# Swapping side chains on an antibody against SdhE

The target was the FAD assembly factor SdhE from Gammaproteobacteria.

Target sequence: MDSIKRARLGWRCRRGMRELDVLLMRYMDRDYERADAAEQAAFETLLDFQDPEILDLLTGRLTAQDVRLQDVVERLLSND

Starting antibody Fv, numbered sequentially along each chain: VH: EVQLVESGGGLVQPGGSLRLSCAASGFTISDSSIHWVRQAPGKGLEWVAAIRPDVTLKYYADSVKGRFTISADTSKNTAYLQMNSLRAEDTAVYYCSRSNRYSPFDVWGQGTLVTVSS VL: DIQMTQSPSSLSASVGDRVTITCRASQDIYDYLAWYQQKPGKAPKLLIYSATSLQSGVPSRFSGSRSGTDFTLTISSLQPEDFATYYCQQALSFPFTFGQGTKVEIK

Predicted complex (target, then binder):
């Protein structure tokens, strides 16, 4: 992944809530480059959401219909 | 120019139904979250419902859950609010608005009046 | 649900006055707070988002600040076009909720 793309994605991960920032940046550090193209695209779509939308997915108040988006949510919540 | 235009308001009896439309121009609604916010005469603002059309996420205020349905037709660049089982307390000007990840409600329509009266 | 308590409900002021409106959240909302201006018969207009960020095209006499769960909208020198009703709104979680509004009137 080129450094410009990584920097732009990192900037998009910073929301101003520590708990959310930690989870999104962890995905960038741990998971993004190892994910397939469909999961990478789903993560980038999630970064365009409003924070309350992301929080509802993370707390389980909603489940995403798109399987790849739900896969990203499950990765974000995983401590492994 | 980015615009939202509401339509479909009118006078309806209690228990009746109306469908409101929110037509967007200057941007694509599939890239945004579209919200309905209402204001009873002489009162404050109350958030009603939201939709993110591209992934079909929908949200409702408790006061309208089960009675109102938000939807979108991306081919017409239009969101809708189907209002059933209307009550006097639903009387309000209904605004649609756009929200994005950086700022909530940066674009508003001019509103459409719904009056629920016998 | 997050309750937004706005005060005062109304105030009277003269052109040139410094005006301060406060809003308190019932729980921590970080900086997920917006301020709107609404004139009679018009839709609300976004002034401030993220507690302190000025929306494009809004005059610099408007500013927002935060201390914990207390948020403040300040108009440094009130102008004739600023007589309106102002609302705060939390944007942390659904349902989004607004303060009750503050009507700023001519003294």
């Amino acid at each position: 992944m080129d450094s410009i793309k990584r920097a732009r994605l990192g900037w998009r991960c910073r929301r101003g809530m520590r708990e959310l920032d930690v989870l999104l940046m962890r995905y960038m550090d741990r998971d993004y480059e190892r994910a397939d193209a469909a999961e990478q695209a789903a993560f980038e779509t999630l970064l365009d959401f409003q924070d309350p939308e992301i929080l509802d997915l993370l707390t389980g108040r909603l489940t995403a219909q798109d399987v790849r988006l739900q896969d990203v949510v499950e990765r974000l919540l995983s401590n492994d | 120019e980015v615009q939202l235009v509401e339509s479909g308001g009118g006078l309806v009896q209690p228990g009746g139904s109306l469908r409101l439309s929110c037509a967007a121009s200057g941007f694509t609604i599939s890239d945004s979250s579209i919200h309905w916010v209402r204001q009873a005469p002489g009162k404050g603002l109350e958030w009603v419902a939201a939709i993110r059309p591209d992934v079909t996420l929908k949200y409702y205020a408790d006061s309208v859950k089960g009675r109102f349905t938000i939807s979108a037709d991306t081919s017409k660049n239009t969101a809708y609010l189907q209002m059933n089982s209307l009550r006097a307390e639903d009387t309000a000007v209904y605004y649609c608005s756009r929200s994005n990840r950086y700022s909530p409600f940066d674009v508003w329509g001019q509103g459409t009046l719904v009056t629920v009266s016998s | 649900d997050i309750q937004m308590t706005q005060s005062p409900s109304s105030l009277s002021a003269s052109v040139g006055d410094r005006v301060t409106i406060t809003c308190r959240a019932s729980q921590d909302i970080y900086d997920y707070l917006a301020w709107y201006q609404q004139k009679p018969g018009k839709a609300p207009k976004l002034l401030i988002y993220s507690a302190t960020s000025l929306q494009s095209g809004v005059p610099s006499r408007f500013s927002g600040s935060r201390s914990g769960t207390d948020f403040t909208l300040t108009i440094s020198s009130l102008q004739p076009e600023d007589f309106a009703t102002y609302y705060c709104q939390q944007a942390l979680s659904f349902p989004f909720t607004f303060g009750q509004g503050t009507k700023v009137e001519i003294k």

Every structure and outcome here came from computer prediction, and none was measured.

## Design 1

Versus the starting antibody, heavy-chain His35Ile plus Arg52Phe was predicted to bind far worse. Arg52, in CDR-H2, had rested against the target's Phe49 and formed a salt bridge with its Glu53, while His35 only grazed target Gln50. The variant could not be placed reliably on SdhE. Phenylalanine cannot pair with a carboxylate, which may explain the loss, though either swap could have contributed.

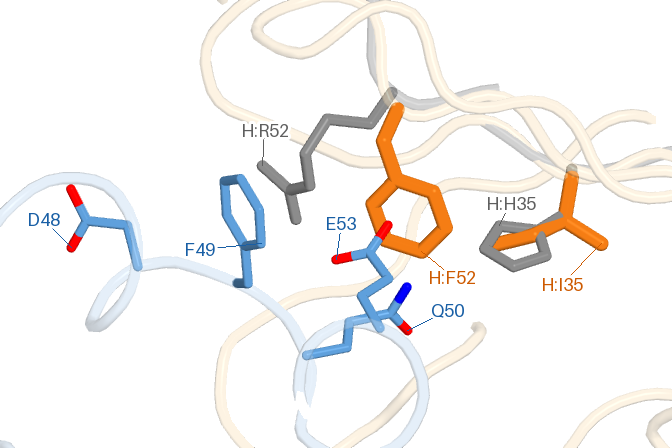
Heavy-chain Arg52Phe and His35Ile laid onto the earlier pose near target Phe49, Gln50 and Glu53, with old side chains gray, new ones orange and target residues blue. Here and below, any dashes link polar atoms that lie close in one sampled model; some don't hold up in repeat predictions, and the text doesn't count them.

## Design 2

For light-chain Tyr30Trp with Phe96Asn, predicted binding was much lower. Tyr30, in CDR-L1, had leaned on the target's Met17 and hydrogen-bonded to its Glu19, and Phe96, in CDR-L3, had covered target Pro52. No dependable pose emerged. Tryptophan is bulkier and lacks tyrosine's hydroxyl, while asparagine offers a proline ring little nonpolar surface, so both were plausible causes.

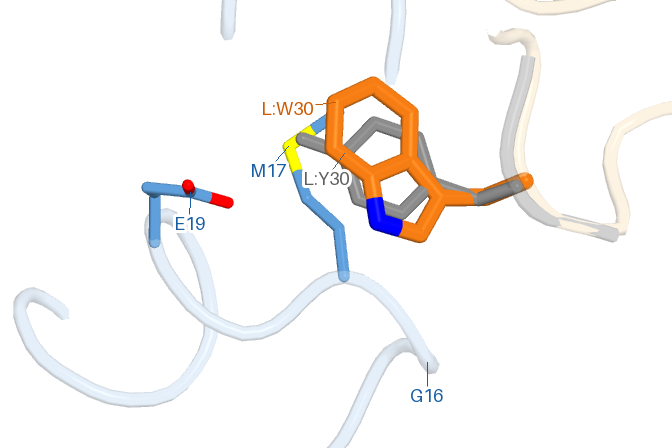
Light-chain Tyr30Trp with target Gly16, Met17 and Glu19.

## Design 3

Heavy-chain Ser33Ala and Ser99Thr yielded a binder expected to grip the target about as firmly as the running best. Alanine gave up Ser33's hydrogen bonds to target Gln50 and Glu53. Threonine kept position 99's bond to Gln50 and added packing, as its extra methyl group allows. Either the Ser33 bonds were worth little or the changes offset each other. The starting antibody stayed the running best.

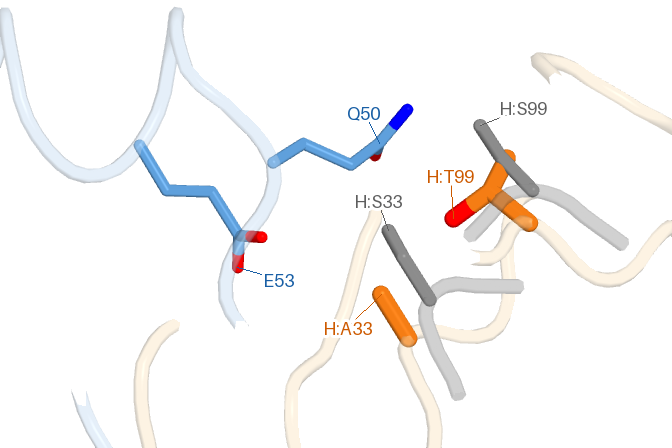
Heavy-chain Ser33Ala and Ser99Thr beside target Gln50 and Glu53.

## Design 4

Once heavy-chain Ser33Ala and Arg52Tyr were introduced, the antibody became a far weaker binder in the prediction. Both original residues had made polar contacts with target Glu53, and the variant had no trustworthy pose. Since Ala33 had been tolerated in Design 3, suspicion fell on the large, uncharged tyrosine, although losing both partners of Glu53 at once may also have mattered.

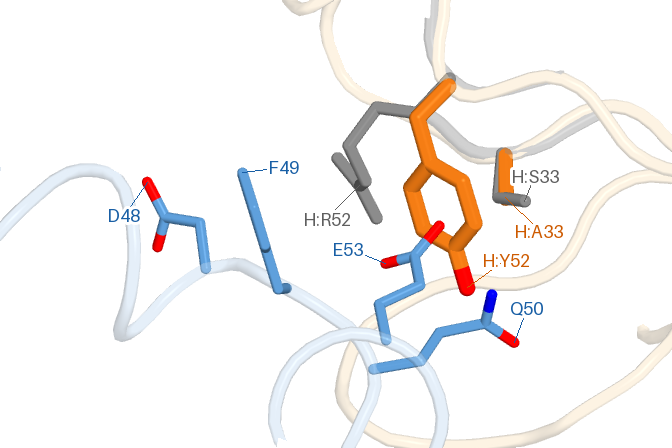
Heavy-chain Arg52Tyr and Ser33Ala laid onto the earlier pose near target Phe49, Gln50 and Glu53.

## Design 5

With light-chain Tyr32Lys and Leu92Tyr, predicted affinity rose above the running best. Tyr32 had lain against target Met17 and hydrogen-bonded to target Asp51. Lysine kept the Met17 contact, formed a salt bridge with Asp51 and bonded to the backbone of target Arg15.

In CDR-L3, Leu92 had hardly reached the target, whereas tyrosine packed against Met17 and hydrogen-bonded to Glu19. Charge pairing and fuller coverage of the methionine may both have helped. The two swaps were carried forward as the new running best.

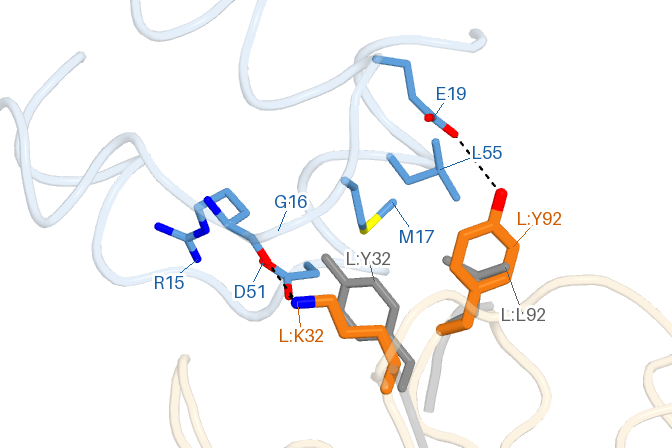
Light-chain Tyr32Lys and Leu92Tyr among target Arg15, Met17, Glu19 and Asp51.

## Design 6

Versus the new running best, heavy-chain Ser103Arg plus light-chain Lys32Asn was computed to bind far worse. Ser103, in CDR-H3, had made no consistent target contact, and the variant gave no reliable pose to inspect. Neutral asparagine could not keep Lys32's salt bridge to target Asp51, and a long arginine might have crowded the heavy-chain loop. This pair alone could not distinguish those explanations.

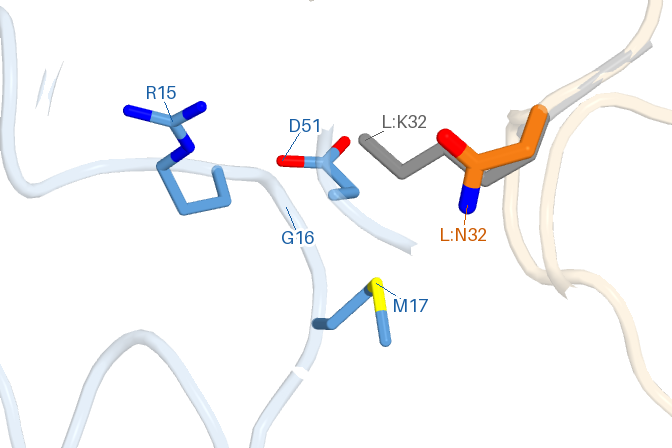
Light-chain Lys32Asn laid onto the earlier pose near target Arg15, Met17 and Asp51.

## Design 7

For heavy-chain Arg52His with light-chain Phe96Leu, predicted binding was roughly steady. Histidine still packed against target Phe49 and replaced the salt bridge to target Glu53 with a hydrogen bond. The smaller leucine only brushed target Pro52.

A full positive charge therefore seemed optional at heavy-chain position 52, provided the side chain could fit beside Phe49 and still bond to Glu53. Neither swap was kept.

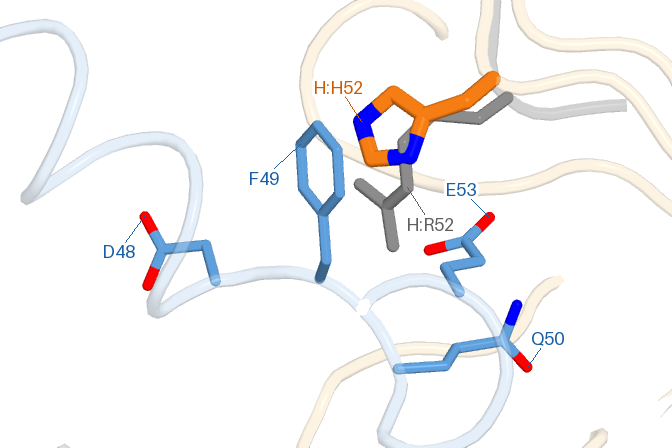
Heavy-chain Arg52His next to target Phe49 and Glu53.

## Design 8

Heavy-chain Ser33Tyr and Arg52Val yielded a binder predicted to grip much less firmly than the running best. Its position on the target was too uncertain to read contacts from. Valine is short and cannot hydrogen-bond to target Glu53 as arginine and histidine had, while tyrosine may have been too large for the serine's place beside target Gln50.

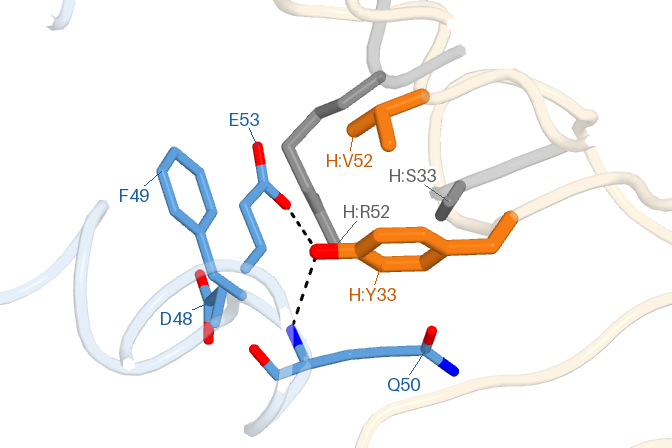
Heavy-chain Ser33Tyr and Arg52Val with target Phe49, Gln50 and Glu53.

## Design 9

Once heavy-chain Arg101Gly and light-chain Phe94Ile were introduced, the antibody became a weaker predicted binder. Arg101, in CDR-H3, had hydrogen-bonded to the backbones of target Arg12 and Leu47 and packed against Arg12, Arg15 and Asp48. Glycine left only glancing contacts, though neighboring heavy-chain Tyr102 picked up a bond to the Arg12 backbone.

Isoleucine at light-chain position 94 held on to target Pro52 but lost Glu53. Both swaps removed contact surface, a likely reason for the decline.

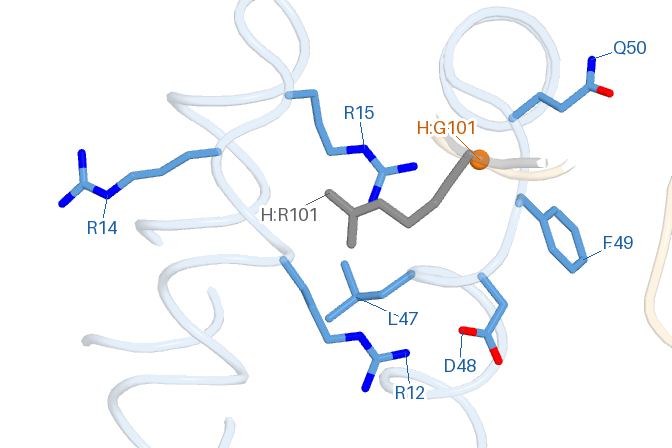
Heavy-chain Arg101Gly near target Arg12, Arg15, Leu47 and Asp48.

## Design 10

With heavy-chain Ser33Lys and light-chain Tyr30Ile, predicted affinity sank far below the running best. The antibody shifted on the target. Lys33 formed salt bridges with target Asp71 and Glu74, in place of serine's bonds to Gln50 and Glu53. Ile30 left target Met17 and Glu19 and merely skimmed Ala38 and Arg68.

Contacts with target Phe49 and Arg15 were lost too. The new salt bridges apparently did not make up for disrupting the original fit.

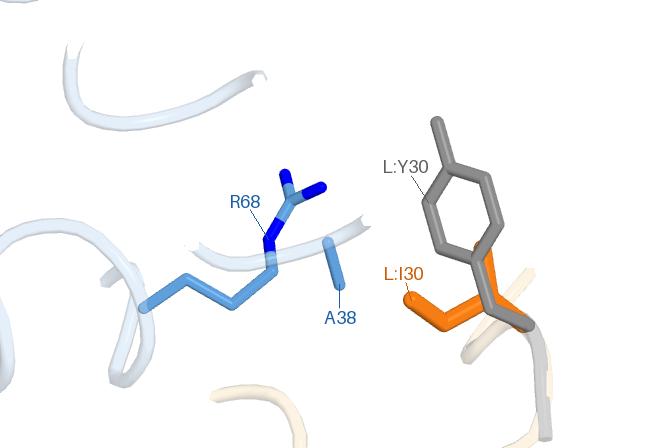
Light-chain Tyr30Ile near target Ala38 and Arg68, with the old binder laid onto the new pose.

## Design 11

Versus the running best, heavy-chain Arg101Glu plus light-chain Tyr92Val was predicted to bind worse. Arg101 had sat close to the target's Arg12 and Arg15, so reversing its charge might look attractive. Glutamate did form a salt bridge with Arg12, but it also lay near the target's negative Asp48 and lost arginine's backbone hydrogen bonds.

Val92 kept touching target Met17 but could not bond to Glu19. Together, the losses seem to have outweighed the new charge pair.

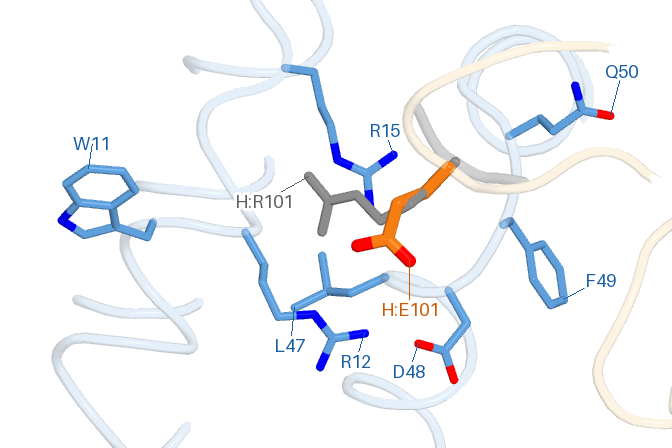
Heavy-chain Arg101Glu with target Arg12, Arg15 and Asp48.

## Design 12

For heavy-chain Leu57Val with Arg101Lys, computed binding was lower. Valine, in CDR-H2, packed against target Leu62, which leucine had only grazed. Lysine remained near the positive charges of target Arg12 and Arg15, yet lost both backbone hydrogen bonds and the packing on Arg12 and Asp48. This suggested that arginine's flat guanidinium group, with its several hydrogen-bond donors, offered more than charge alone.

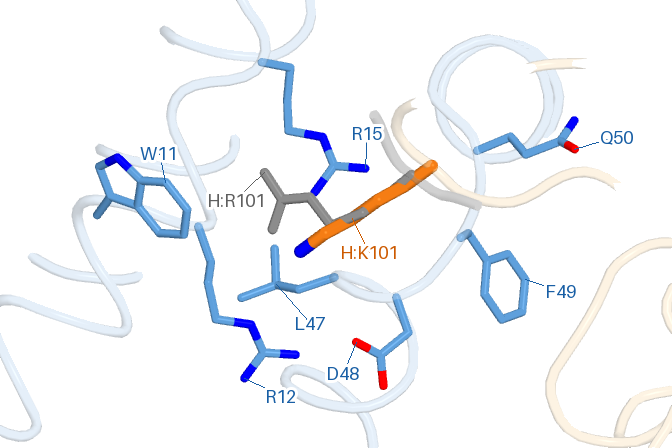
Heavy-chain Arg101Lys with target Arg12, Arg15, Leu47 and Asp48.

## Design 13

Heavy-chain Asp54Leu and light-chain Lys32Asn yielded a binder predicted to grip more firmly than the running best. Position 54, in CDR-H2, only brushed target Thr45 before and after. Asn32 hydrogen-bonded to target Asp51, giving up lysine's salt bridge and its contacts with Arg15 and Met17. These local changes did not explain the gain.

Elsewhere on the heavy chain, Leu57 gained packing on target Glu53, Tyr59 bonded to Asp56 and Asn100 met Asp48, while Ser33 lost its hydrogen bonds. Arg101 now formed a salt bridge with Asp51. That rearrangement may have helped, as might removing an aspartate near an acidic target surface.

Both swaps were carried forward. The result also pointed to Ser103Arg as the likelier problem in Design 6.

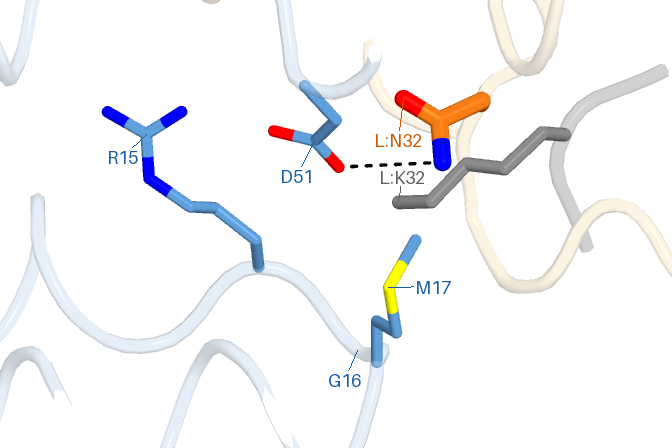
Light-chain Lys32Asn near target Arg15, Met17 and Asp51.

## Design 14

Once heavy-chain Tyr59His and Arg101Gln were introduced, the antibody was modelled as a far weaker binder than the new running best. Histidine kept the hydrogen bond to target Asp56 but lost tyrosine's packing against it and Glu53. Glutamine still touched target Arg15 and bonded to the Arg12 backbone, but could not keep the salt bridge to Asp51. Flanking heavy-chain Asn100 and Tyr102 also lost contacts, suggesting that the whole loop was less well seated.

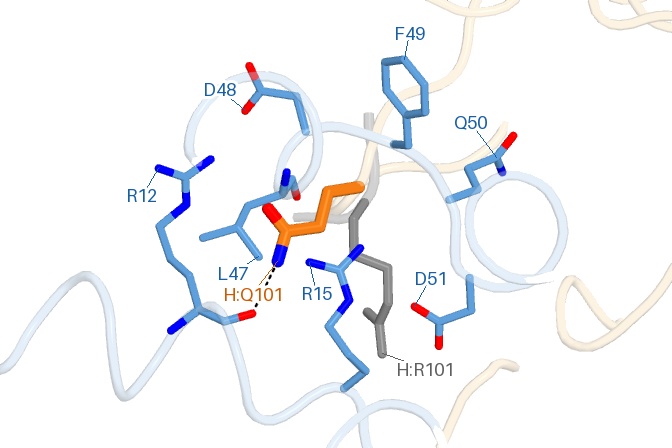
Heavy-chain Arg101Gln among target Arg12, Arg15, Asp48 and Asp51.

## Design 15

With heavy-chain Arg101Ile and light-chain Tyr30Ser, predicted affinity fell far below the running best. Isoleucine packed against target Asp48 but lost arginine's hydrogen bonds and its salt bridge to Asp51. Serine bonded to the backbone of target Gly16, yet no longer covered Gly16 and Met17 as the tyrosine ring had. Either loss could have driven the drop.

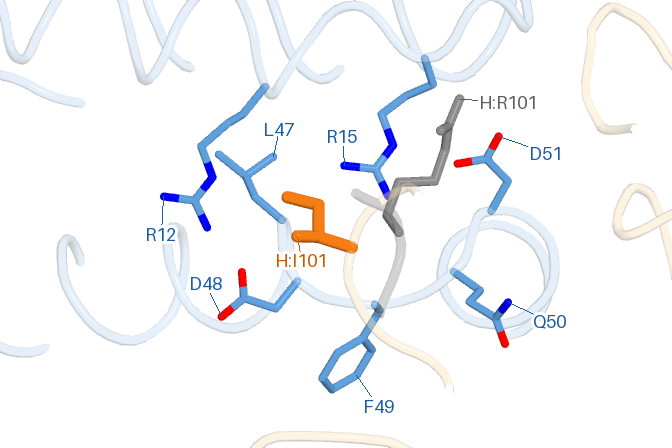
Heavy-chain Arg101Ile with target Arg15, Asp48 and Asp51.

## The overall best

Design 13 was the best, with a confidently modelled interface and far better predicted binding than the start. It carried heavy-chain Asp54Leu and light-chain Tyr32Asn and Leu92Tyr.

Final sequence: VH: EVQLVESGGGLVQPGGSLRLSCAASGFTISDSSIHWVRQAPGKGLEWVAAIRPLVTLKYYADSVKGRFTISADTSKNTAYLQMNSLRAEDTAVYYCSRSNRYSPFDVWGQGTLVTVSS VL: DIQMTQSPSSLSASVGDRVTITCRASQDIYDNLAWYQQKPGKAPKLLIYSATSLQSGVPSRFSGSRSGTDFTLTISSLQPEDFATYYCQQAYSFPFTFGQGTKVEIK

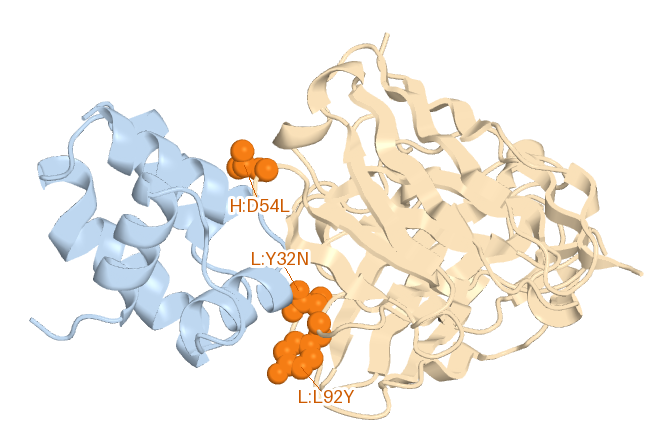
The final complex, with the target pale blue, the binder pale orange and side chains that differ from the start as orange spheres.

## What SdhE wants from a binder

Because swaps came in pairs, preferences at single positions remain inferences. On the heavy chain, the predictions favored arginine at 101, bonding to the target's backbone and pairing with its Asp51. Every design that replaced it fared worse, even with lysine. Position 52 suited arginine or histidine, which could pack on target Phe49 and bond to Glu53. Tyr59 covered target Glu53 and Asp56, and serine or threonine at 99 bonded to Gln50.

On the light chain, the predictions favored tyrosines at 30 and 92 around target Met17, and a hydrogen-bond donor at 32 for target Asp51, with asparagine in the best design. Nonpolar side chains at 94 and 96 suited target Pro52.

The modelled outcomes argued against phenylalanine, tyrosine or valine at heavy-chain 52, large residues at heavy-chain 33 or 103, and replacing light-chain Tyr30. They favored preserving packing and hydrogen bonds across the site over simply adding a salt bridge.